The starting design is a 122-residue nanobody that sits across a helix and the C-terminal strand of its target, a bacterial polymerase nucleotidyl transferase domain-containing protein.

Target: MNGDTKTRAVIKKLVQRLVAGYAPEKIILFGSYAYGRPDADSDIDLLIIKATRERFFDRLDTVRRVTTGTHPHIPFEPIVLTPKEVERRVKAGDQFLSEILQKGEVLYAA

Starting nanobody: QVQLVESGGGSVQPGESLRLSCQASGRISDLFIVAWYRQAPGKQRELVARILEEGTTEYGDSAWGRFTISRDNTRNTVYLQMTSLNVEDTAVYYCNGIEFSPDSEYKADNYWGRGTQVTVSS

Structure prediction before any mutation:
């Protein structure tokens, strides 16, 4: 992970809250903190893979509620997809998602 | 690397109770979460109960009101007390542990035991 000690502590807290409060199947760090050069304006980008019947925007609401207060000065940009949605997009040639799966740093897998 | 070993499974009649135990090769108190899952033949593995390092507990729908998870750090053991068992509770029960890696500190490792069989039948 390409970040300082403060950022590492924030990511740990995010993983703790997500594992405890949302129980996803997998959490993957992507973007500049995983394989780029982060700066002061960089987002913490997480792909959260969760088997759920929640609608897309309800998933984001749940994640933001569960992670409230963990990242006061660092932008947090979650993407929440089900395992079936991930499989479907990869088979359809989604290059953005395929890069995350190939280059991303797995932070948690159930 | 943490090894988890379940015990206490067996055959019981409907309405009876059973207590499962999970022991860890390292300190159980170092695990961020310890959980019990179960898997019946032909079904997906499902959460039964879990306990966080600070003691918060959470239960799956099938276990709510009948099962209790607890942790005894002195005995290095997490228990699942099961009461009012019925035939739908027949499954292999797995202990699961989650630990934050000592090296990375922000990554979590997931450990599974080999399981213990619980059979409920007349």
């Amino acid at each position: 992970m390409n970040g300082d000690t403060k950022t590492r502590a924030v990511i740990k807290k995010l993983v703790q809250r997500l594992v405890a409060g949302y129980a996803p199947e997998k959490i993957i760090l992507f973007g500049s903190y995983a394989y780029g050069r982060p700066d002061a304006d960089s987002d913490i980008d997480l792909l959260i893979i969760k088997a759920t019947r929640e609608r897309f925007f309800d998933r984001l609401d749940t994640v933001r509620r569960v992670t409230t207060g963990t990242h006061p000065h660092i932008p947090f940009e979650p993407i929440v997809l089900t395992p079936k949605e991930v499989e479907r997009r990869v088979k359809a040639g989604d290059q953005f998602l395929s890069e995350i799966l190939q280059k991303g740093e797995v932070l948690y897998a159930a | 690397q943490v090894q988890l070993v379940e015990s206490g499974g067996g055959s019981v009649q409907p309405g009876e109770s059973l207590r499962l135990s999970c022991q860890a090769s390292g300190r159980i108190s170092d695990l961020f979460i310890v959980a019990w899952y179960r898997q019946a033949p032909g079904k997906q593995r499902e959460l039964v109960a879990r306990i966080l390092e600070e003691g918060t507990t959470e239960y799956g729908d099938s276990a709510w009101g009948r099962f209790t998870i607890s942790r005894d750090n002195t005995r290095n053991t997490v228990y699942l007390q099961m009461t009012s068992l019925n035939v739908e509770d027949t499954a292999v029960y797995y202990c699961n542990g989650i630990e934050f890696s000592p090296d990375s500190e922000y990554k979590a490792d997931n450990y599974w035991g080999r399981g213990t069989q619980v059979t409920v039948s007349s």

Numbering runs sequentially along each chain, with no antibody scheme. CDR1 and CDR2 gather around the target's Val19 and Ala20, while CDR3 reaches from that helix to the strand spanning Glu105 to Ala109. All structures and binding changes here are computed, not measured.

How does swapping the binder's isoleucine 33 to phenylalanine change binding? This CDR1 residue rests against target Val19. Predicted binding erodes sharply, and no reliable pose emerges. The ring may be too bulky for the space.

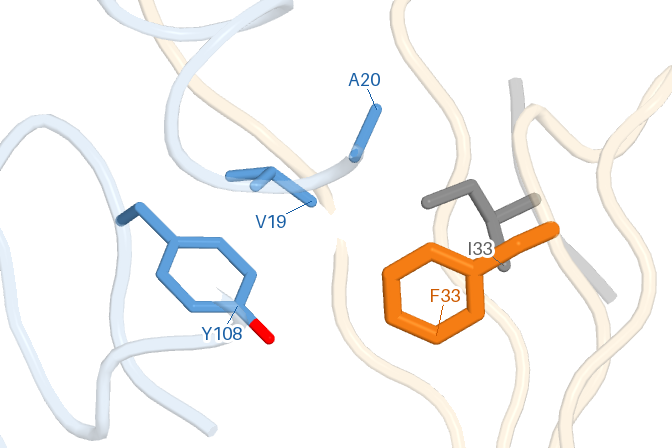
Isoleucine 33 (gray) to phenylalanine (orange), with target Val19, Ala20 and Tyr108 in blue. Each close-up shows one of several predicted models, with close polar atoms joined by dashes; the discussion ignores those that don't recur across predictions.

Do leucine 52 to tyrosine and glutamate 53 to aspartate strengthen or weaken the complex? In CDR2, Leu52 leans on target Ala20 and Glu53 grazes Gln16. The pair weakens the modelled complex. The nanobody shifts, putting Tyr52 against target Arg17 and Asp53 in a salt bridge with Lys13, apparently a poor trade for the original fit.

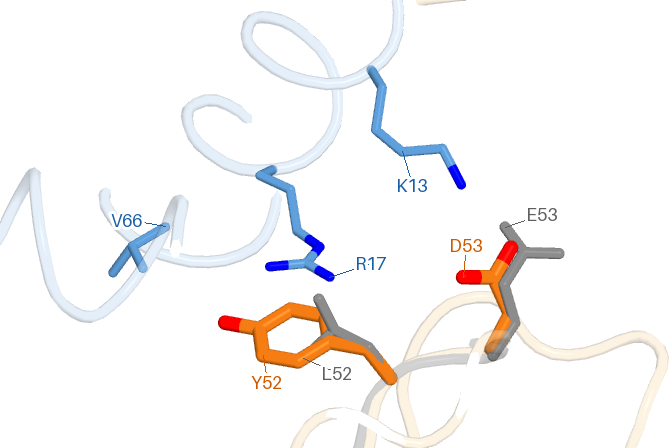
Leucine 52 to tyrosine and glutamate 53 to aspartate near target Lys13, Arg17 and Val66, with the old binder overlaid on the new pose.

Imagine changing only phenylalanine 32 to alanine: how would affinity compare? This CDR1 ring covers target Gln16, Val19 and Ala20. Predicted affinity is far lower, with no convincing pose. A methyl group probably covers too little of the helix.

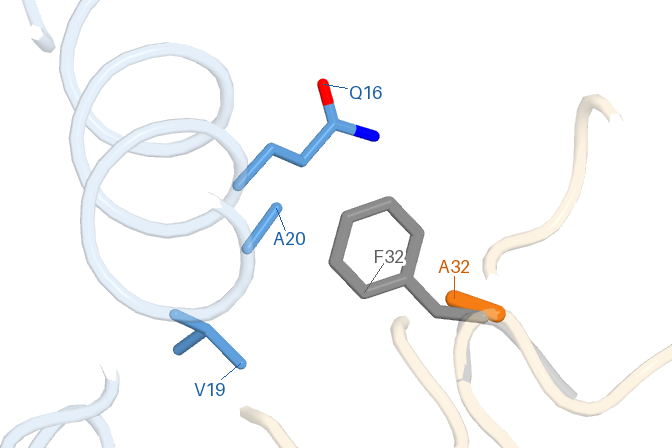
Phenylalanine 32 to alanine, placed on the earlier pose beside target Gln16, Val19 and Ala20.

Do arginine 50 to lysine and tyrosine 106 to lysine disrupt association? CDR2's Arg50 hydrogen-bonds to the target backbone at Val19 and Ala20. CDR3's Tyr106 nestles among target Arg8, Ile11, Lys12 and Leu107, hydrogen-bonding to Glu105 and the Met1 backbone. Yes, predicted association is badly disrupted, and the pose is uncertain. A lysine might be repelled by target Arg8 and Lys12, though neither swap is tested alone.

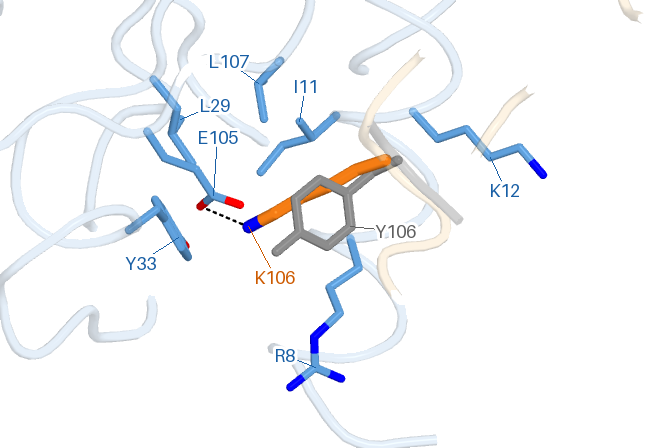
Tyrosine 106 to lysine, among target residues including Arg8, Ile11, Lys12 and Glu105.

True or false: arginine 50 to serine with alanine 108 to isoleucine makes a weaker binder? Arg50 holds the helix backbone, while CDR3's Ala108 pairs backbone to backbone with target Leu107 and touches Tyr108. True, the mutant is predicted to be much weaker, with no settled pose. Branched isoleucine could crowd the strand pairing, but the serine may contribute too.

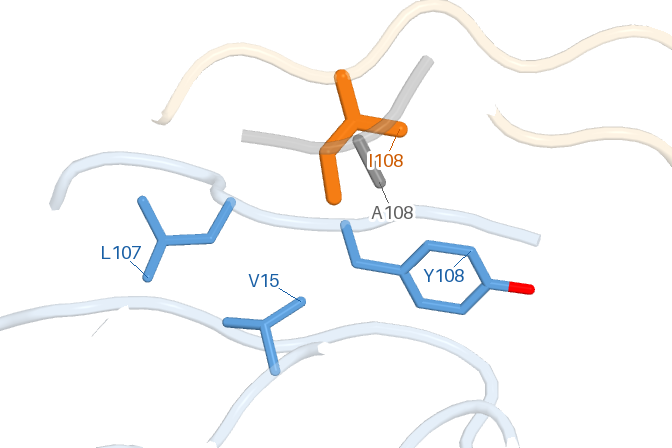
Alanine 108 to isoleucine, beside target Val15, Leu107 and Tyr108.

What does phenylalanine 32 to leucine do to binding? This replaces the ring over target Gln16, Val19 and Ala20 with a medium-sized hydrophobe. Computed binding falls steeply, leaving no dependable pose. Together with the alanine result, this suggests that the ring's broad, flat face matters.

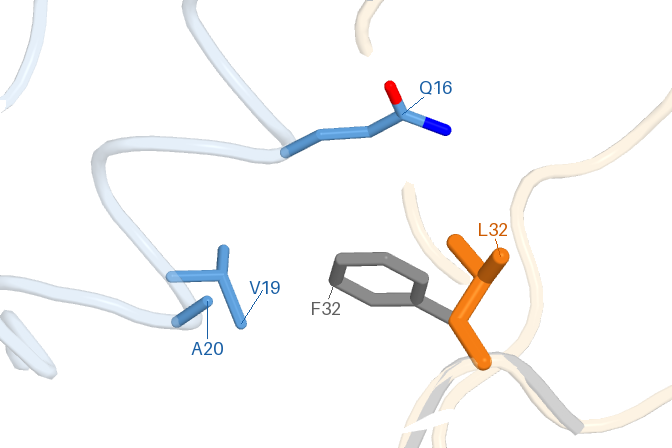
Phenylalanine 32 to leucine, placed on the earlier pose beside target Gln16, Val19 and Ala20.

Do serine 104 to asparagine and alanine 108 to glutamine tighten or loosen the complex? In CDR3, Ser104 brushes target Arg8, and Ala108 lies against the strand. The modelled complex loosens greatly and has no clear pose. Crowding at binder position 108 is again plausible, though not isolated.

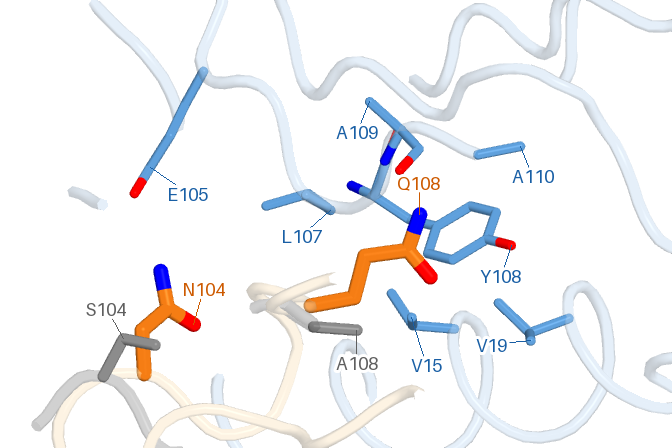
Serine 104 to asparagine and alanine 108 to glutamine on the earlier pose, with target residues including Val15, Leu107 and Tyr108.

Suppose the only swap is asparagine 110 to proline: where does affinity land? This CDR3 asparagine hydrogen-bonds to the backbone of target Ala109 and contacts Ala110. Predicted affinity is higher, making this the best design so far. Proline only skims target Tyr108, Ala109 and Ala110, so the benefit may come from stiffening the loop.

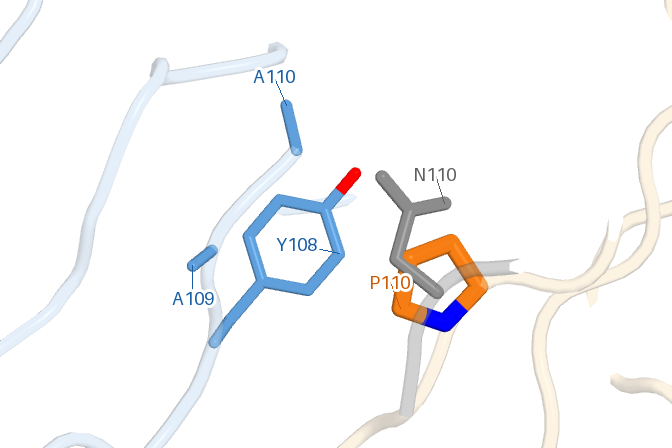
Asparagine 110 to proline, beside target Tyr108, Ala109 and Ala110.

Does aspartate 109 to leucine disrupt association? This CDR3 aspartate makes no lasting contact with the target. No, predicted association improves, and the swap is kept alongside Pro110. Leucine makes no lasting contact either, so contacts do not explain the gain.

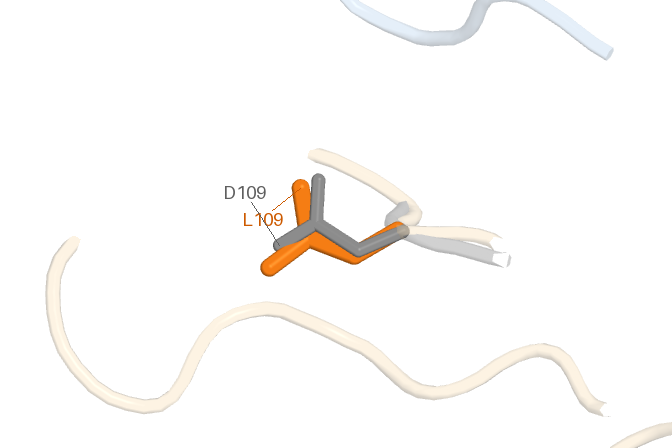
Aspartate 109 to leucine, with no target residue close enough to draw.

True or false: arginine 50 to proline plus alanine 108 to glycine weakens binding? The old residues hydrogen-bond to the target's helix and strand, respectively. True, expected binding is far weaker than for the best design so far, and the pose is unresolved. Proline could distort the nanobody's backbone, and glycine could slacken CDR3.

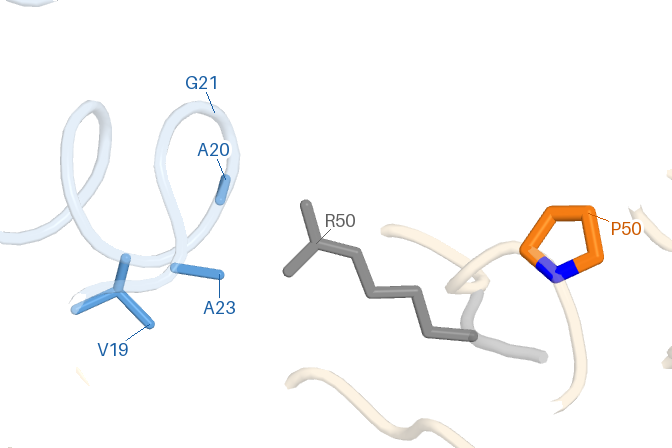
Arginine 50 to proline, placed on the earlier pose near target Val19, Ala20, Gly21 and Ala23.

How does lysine 107 to leucine change binding? This CDR3 lysine forms a salt bridge with target Glu105 and touches target Leu107. Predicted binding erodes severely. Leucine cannot form that bridge, but without a trustworthy pose, the cause of the drop in this sequence stays open.

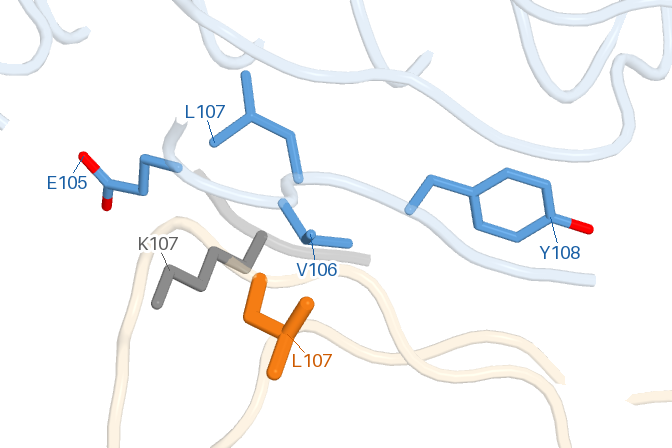
Lysine 107 to leucine, facing target Glu105, Val106, Leu107 and Tyr108.

Do glutamate 58 to tryptophan and phenylalanine 100 to leucine strengthen or weaken the complex? CDR2's Glu58 just reaches target Ala20, while CDR3's Phe100 lies across Lys12, Val15 and Gln16. The computed complex is much weaker and lacks a definite pose. Lost aromatic coverage, tryptophan's bulk, or both could be responsible.

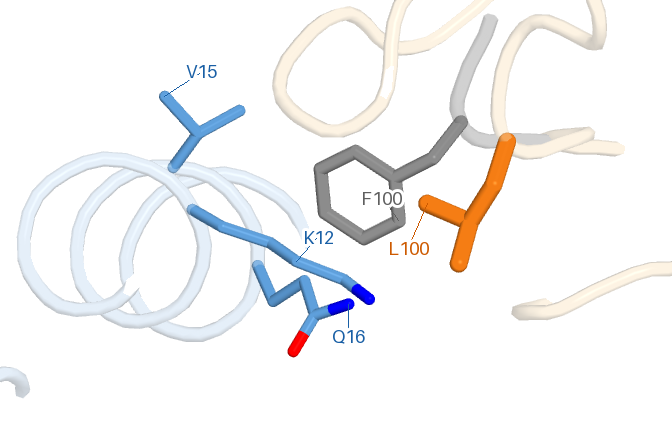
Phenylalanine 100 to leucine, against target Lys12, Val15 and Gln16.

Picture arginine 50 to isoleucine with tyrosine 106 to isoleucine: how would affinity compare? Arg50 hydrogen-bonds to target Val19 and Ala20, and Tyr106 to Met1 and Glu105. Predicted affinity is roughly unchanged, and the mutant is not kept. Ile50 grazes target Ala20, while Ile106 fits against Met1, Arg8, Ile11, Lys12 and Leu107. The old hydrogen bonds vanish, as does binder Lys107's salt bridge, suggesting that nonpolar packing can stand in for them.

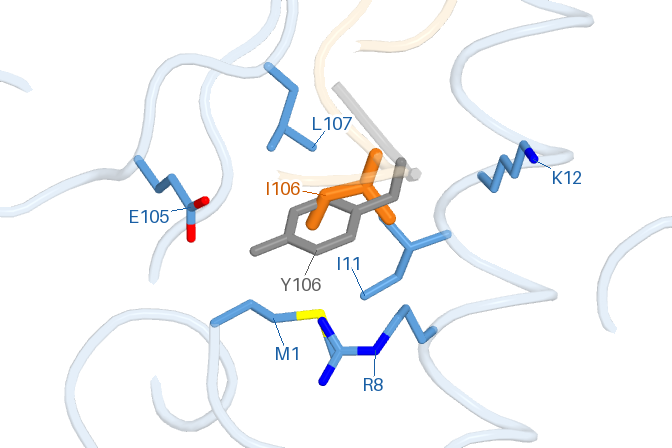
Tyrosine 106 to isoleucine, among target Met1, Arg8, Ile11, Lys12, Glu105 and Leu107.

Do phenylalanine 32 to arginine and arginine 50 to threonine disrupt association? Phe32 now rests on target Gln16 and Val19, and Arg50 still holds the helix backbone. Yes, modelled association suffers heavily, with no credible pose. Losing the ring could suffice, judging by the earlier single swaps, though threonine's share is unknown.

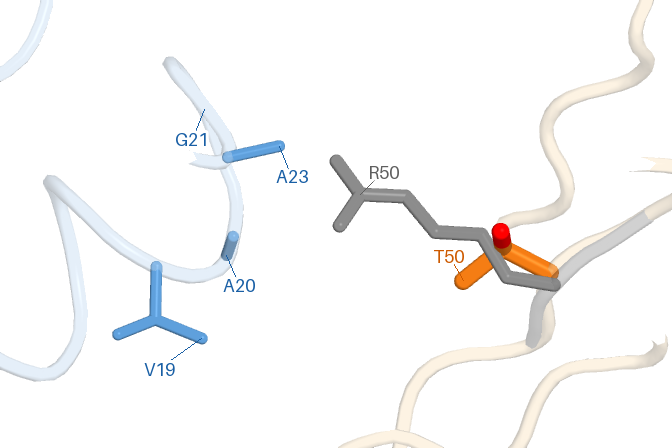
Arginine 50 to threonine, placed on the earlier pose near target Val19, Ala20, Gly21 and Ala23.

True or false: glutamate 53 to serine with serine 104 to threonine makes a weaker binder? The old residues lightly touch target Gln16 and Arg8, respectively. False, the mutant is predicted to be stronger, and both swaps carry forward. Ser53 has no persistent contact and Thr104 only brushes target Arg8, so the contacts offer no clear reason.

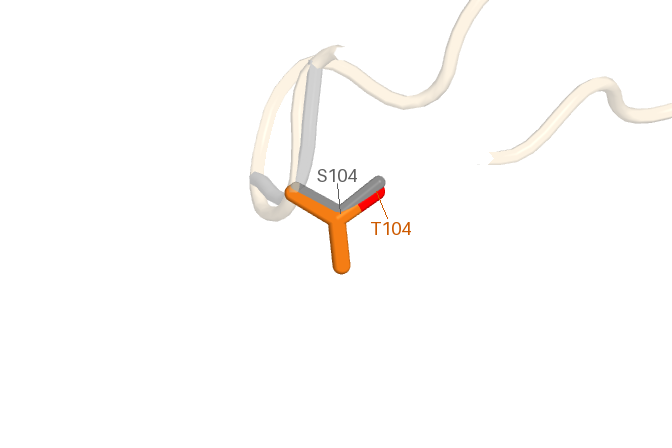
Serine 104 to threonine, with no target residue close enough to draw.

What happens to binding with glutamate 99 to glycine and lysine 107 to leucine? CDR3's Glu99 has no regular target partner, while Lys107 bridges to target Glu105. Predicted binding rises, and this becomes the best design so far. The new leucine lies along target Val106, Leu107 and Tyr108, while binder Tyr106 loses its hydrogen bonds and its contact with target Ile11. The same leucine fared badly before, so context seems decisive: Gly99, itself without lasting contacts, or the recently added Ser53 and Thr104 may help accommodate it.

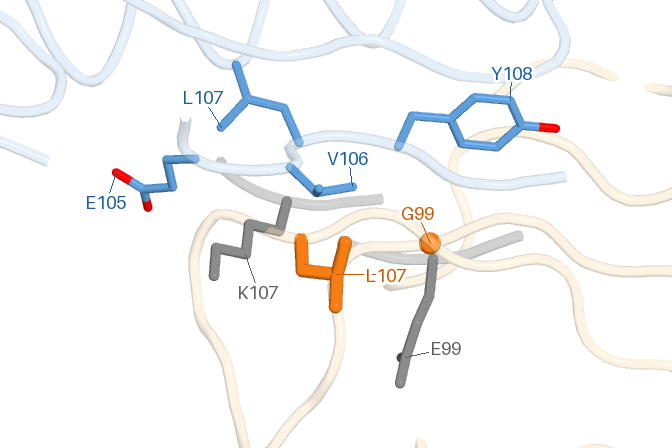
Glutamate 99 to glycine and lysine 107 to leucine, with target Glu105 through Tyr108.

Does reverting the binder's leucine 107 to lysine strengthen or weaken the complex? The leucine lines the target strand from Val106 to Tyr108. The prediction is neither, so leucine stays. Lysine restores the salt bridge to target Glu105, and binder Tyr106 regains its lost interactions. The two arrangements seem comparable here, which points to Gly99 as the likely source of the preceding gain.

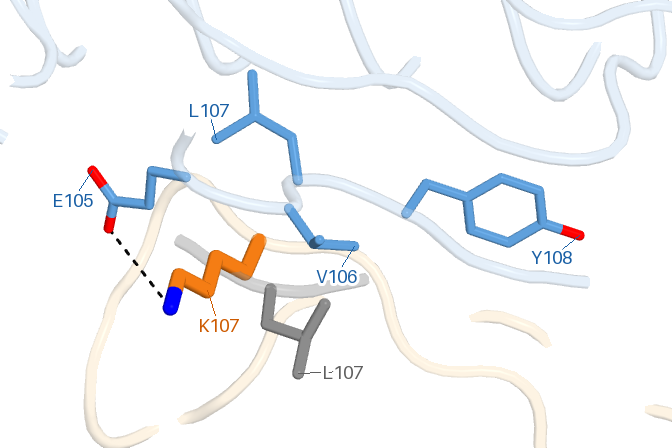
Leucine 107 to lysine, facing target Glu105 through Tyr108.

The best design overall carries Ser53, Gly99, Thr104, Leu107, Leu109 and Pro110. It is predicted to bind far better than the start, with a confidently modelled interface.

Final nanobody: QVQLVESGGGSVQPGESLRLSCQASGRISDLFIVAWYRQAPGKQRELVARILSEGTTEYGDSAWGRFTISRDNTRNTVYLQMTSLNVEDTAVYYCNGIGFSPDTEYLALPYWGRGTQVTVSS

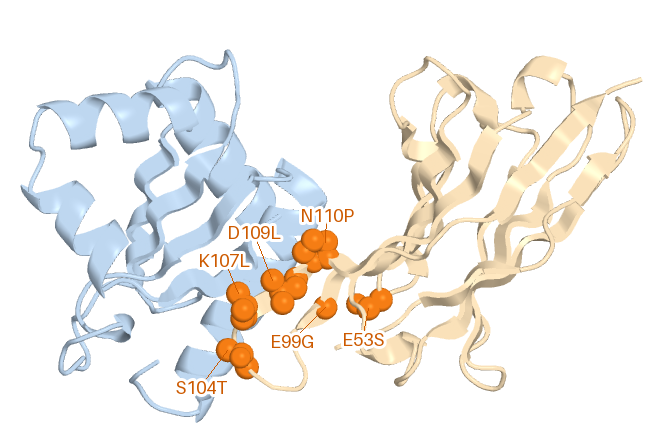
The final complex, with the target pale blue, the binder pale orange and side chains that differ from the start as orange spheres.

Against this target, the predictions favor hydrophobic cover for the helix from Lys12 to Ala20. The clearest preference is for the binder's Phe32, where alanine and leucine both fall well short. Ile33 suits its place better than a bulky ring, while Leu52, Ile98 and Phe100 complete the patch, though none is tested alone. Along the target strand, the favored designs pair backbones through a small Ala108; every mutant replacing it fares badly, always alongside another swap.

Individual polar side-chain contacts look more negotiable. Binder positions 50 and 106 accept arginine and tyrosine or a pair of isoleucines, although a positive charge at 106 looks risky. Position 107 takes lysine, or leucine in a suitable context. Beyond that, the predictions favor Pro110, Leu109, probably Gly99, and Ser53 with Thr104, all at or beyond the edge of the interface, where they may tune the loops while leaving the central packing intact.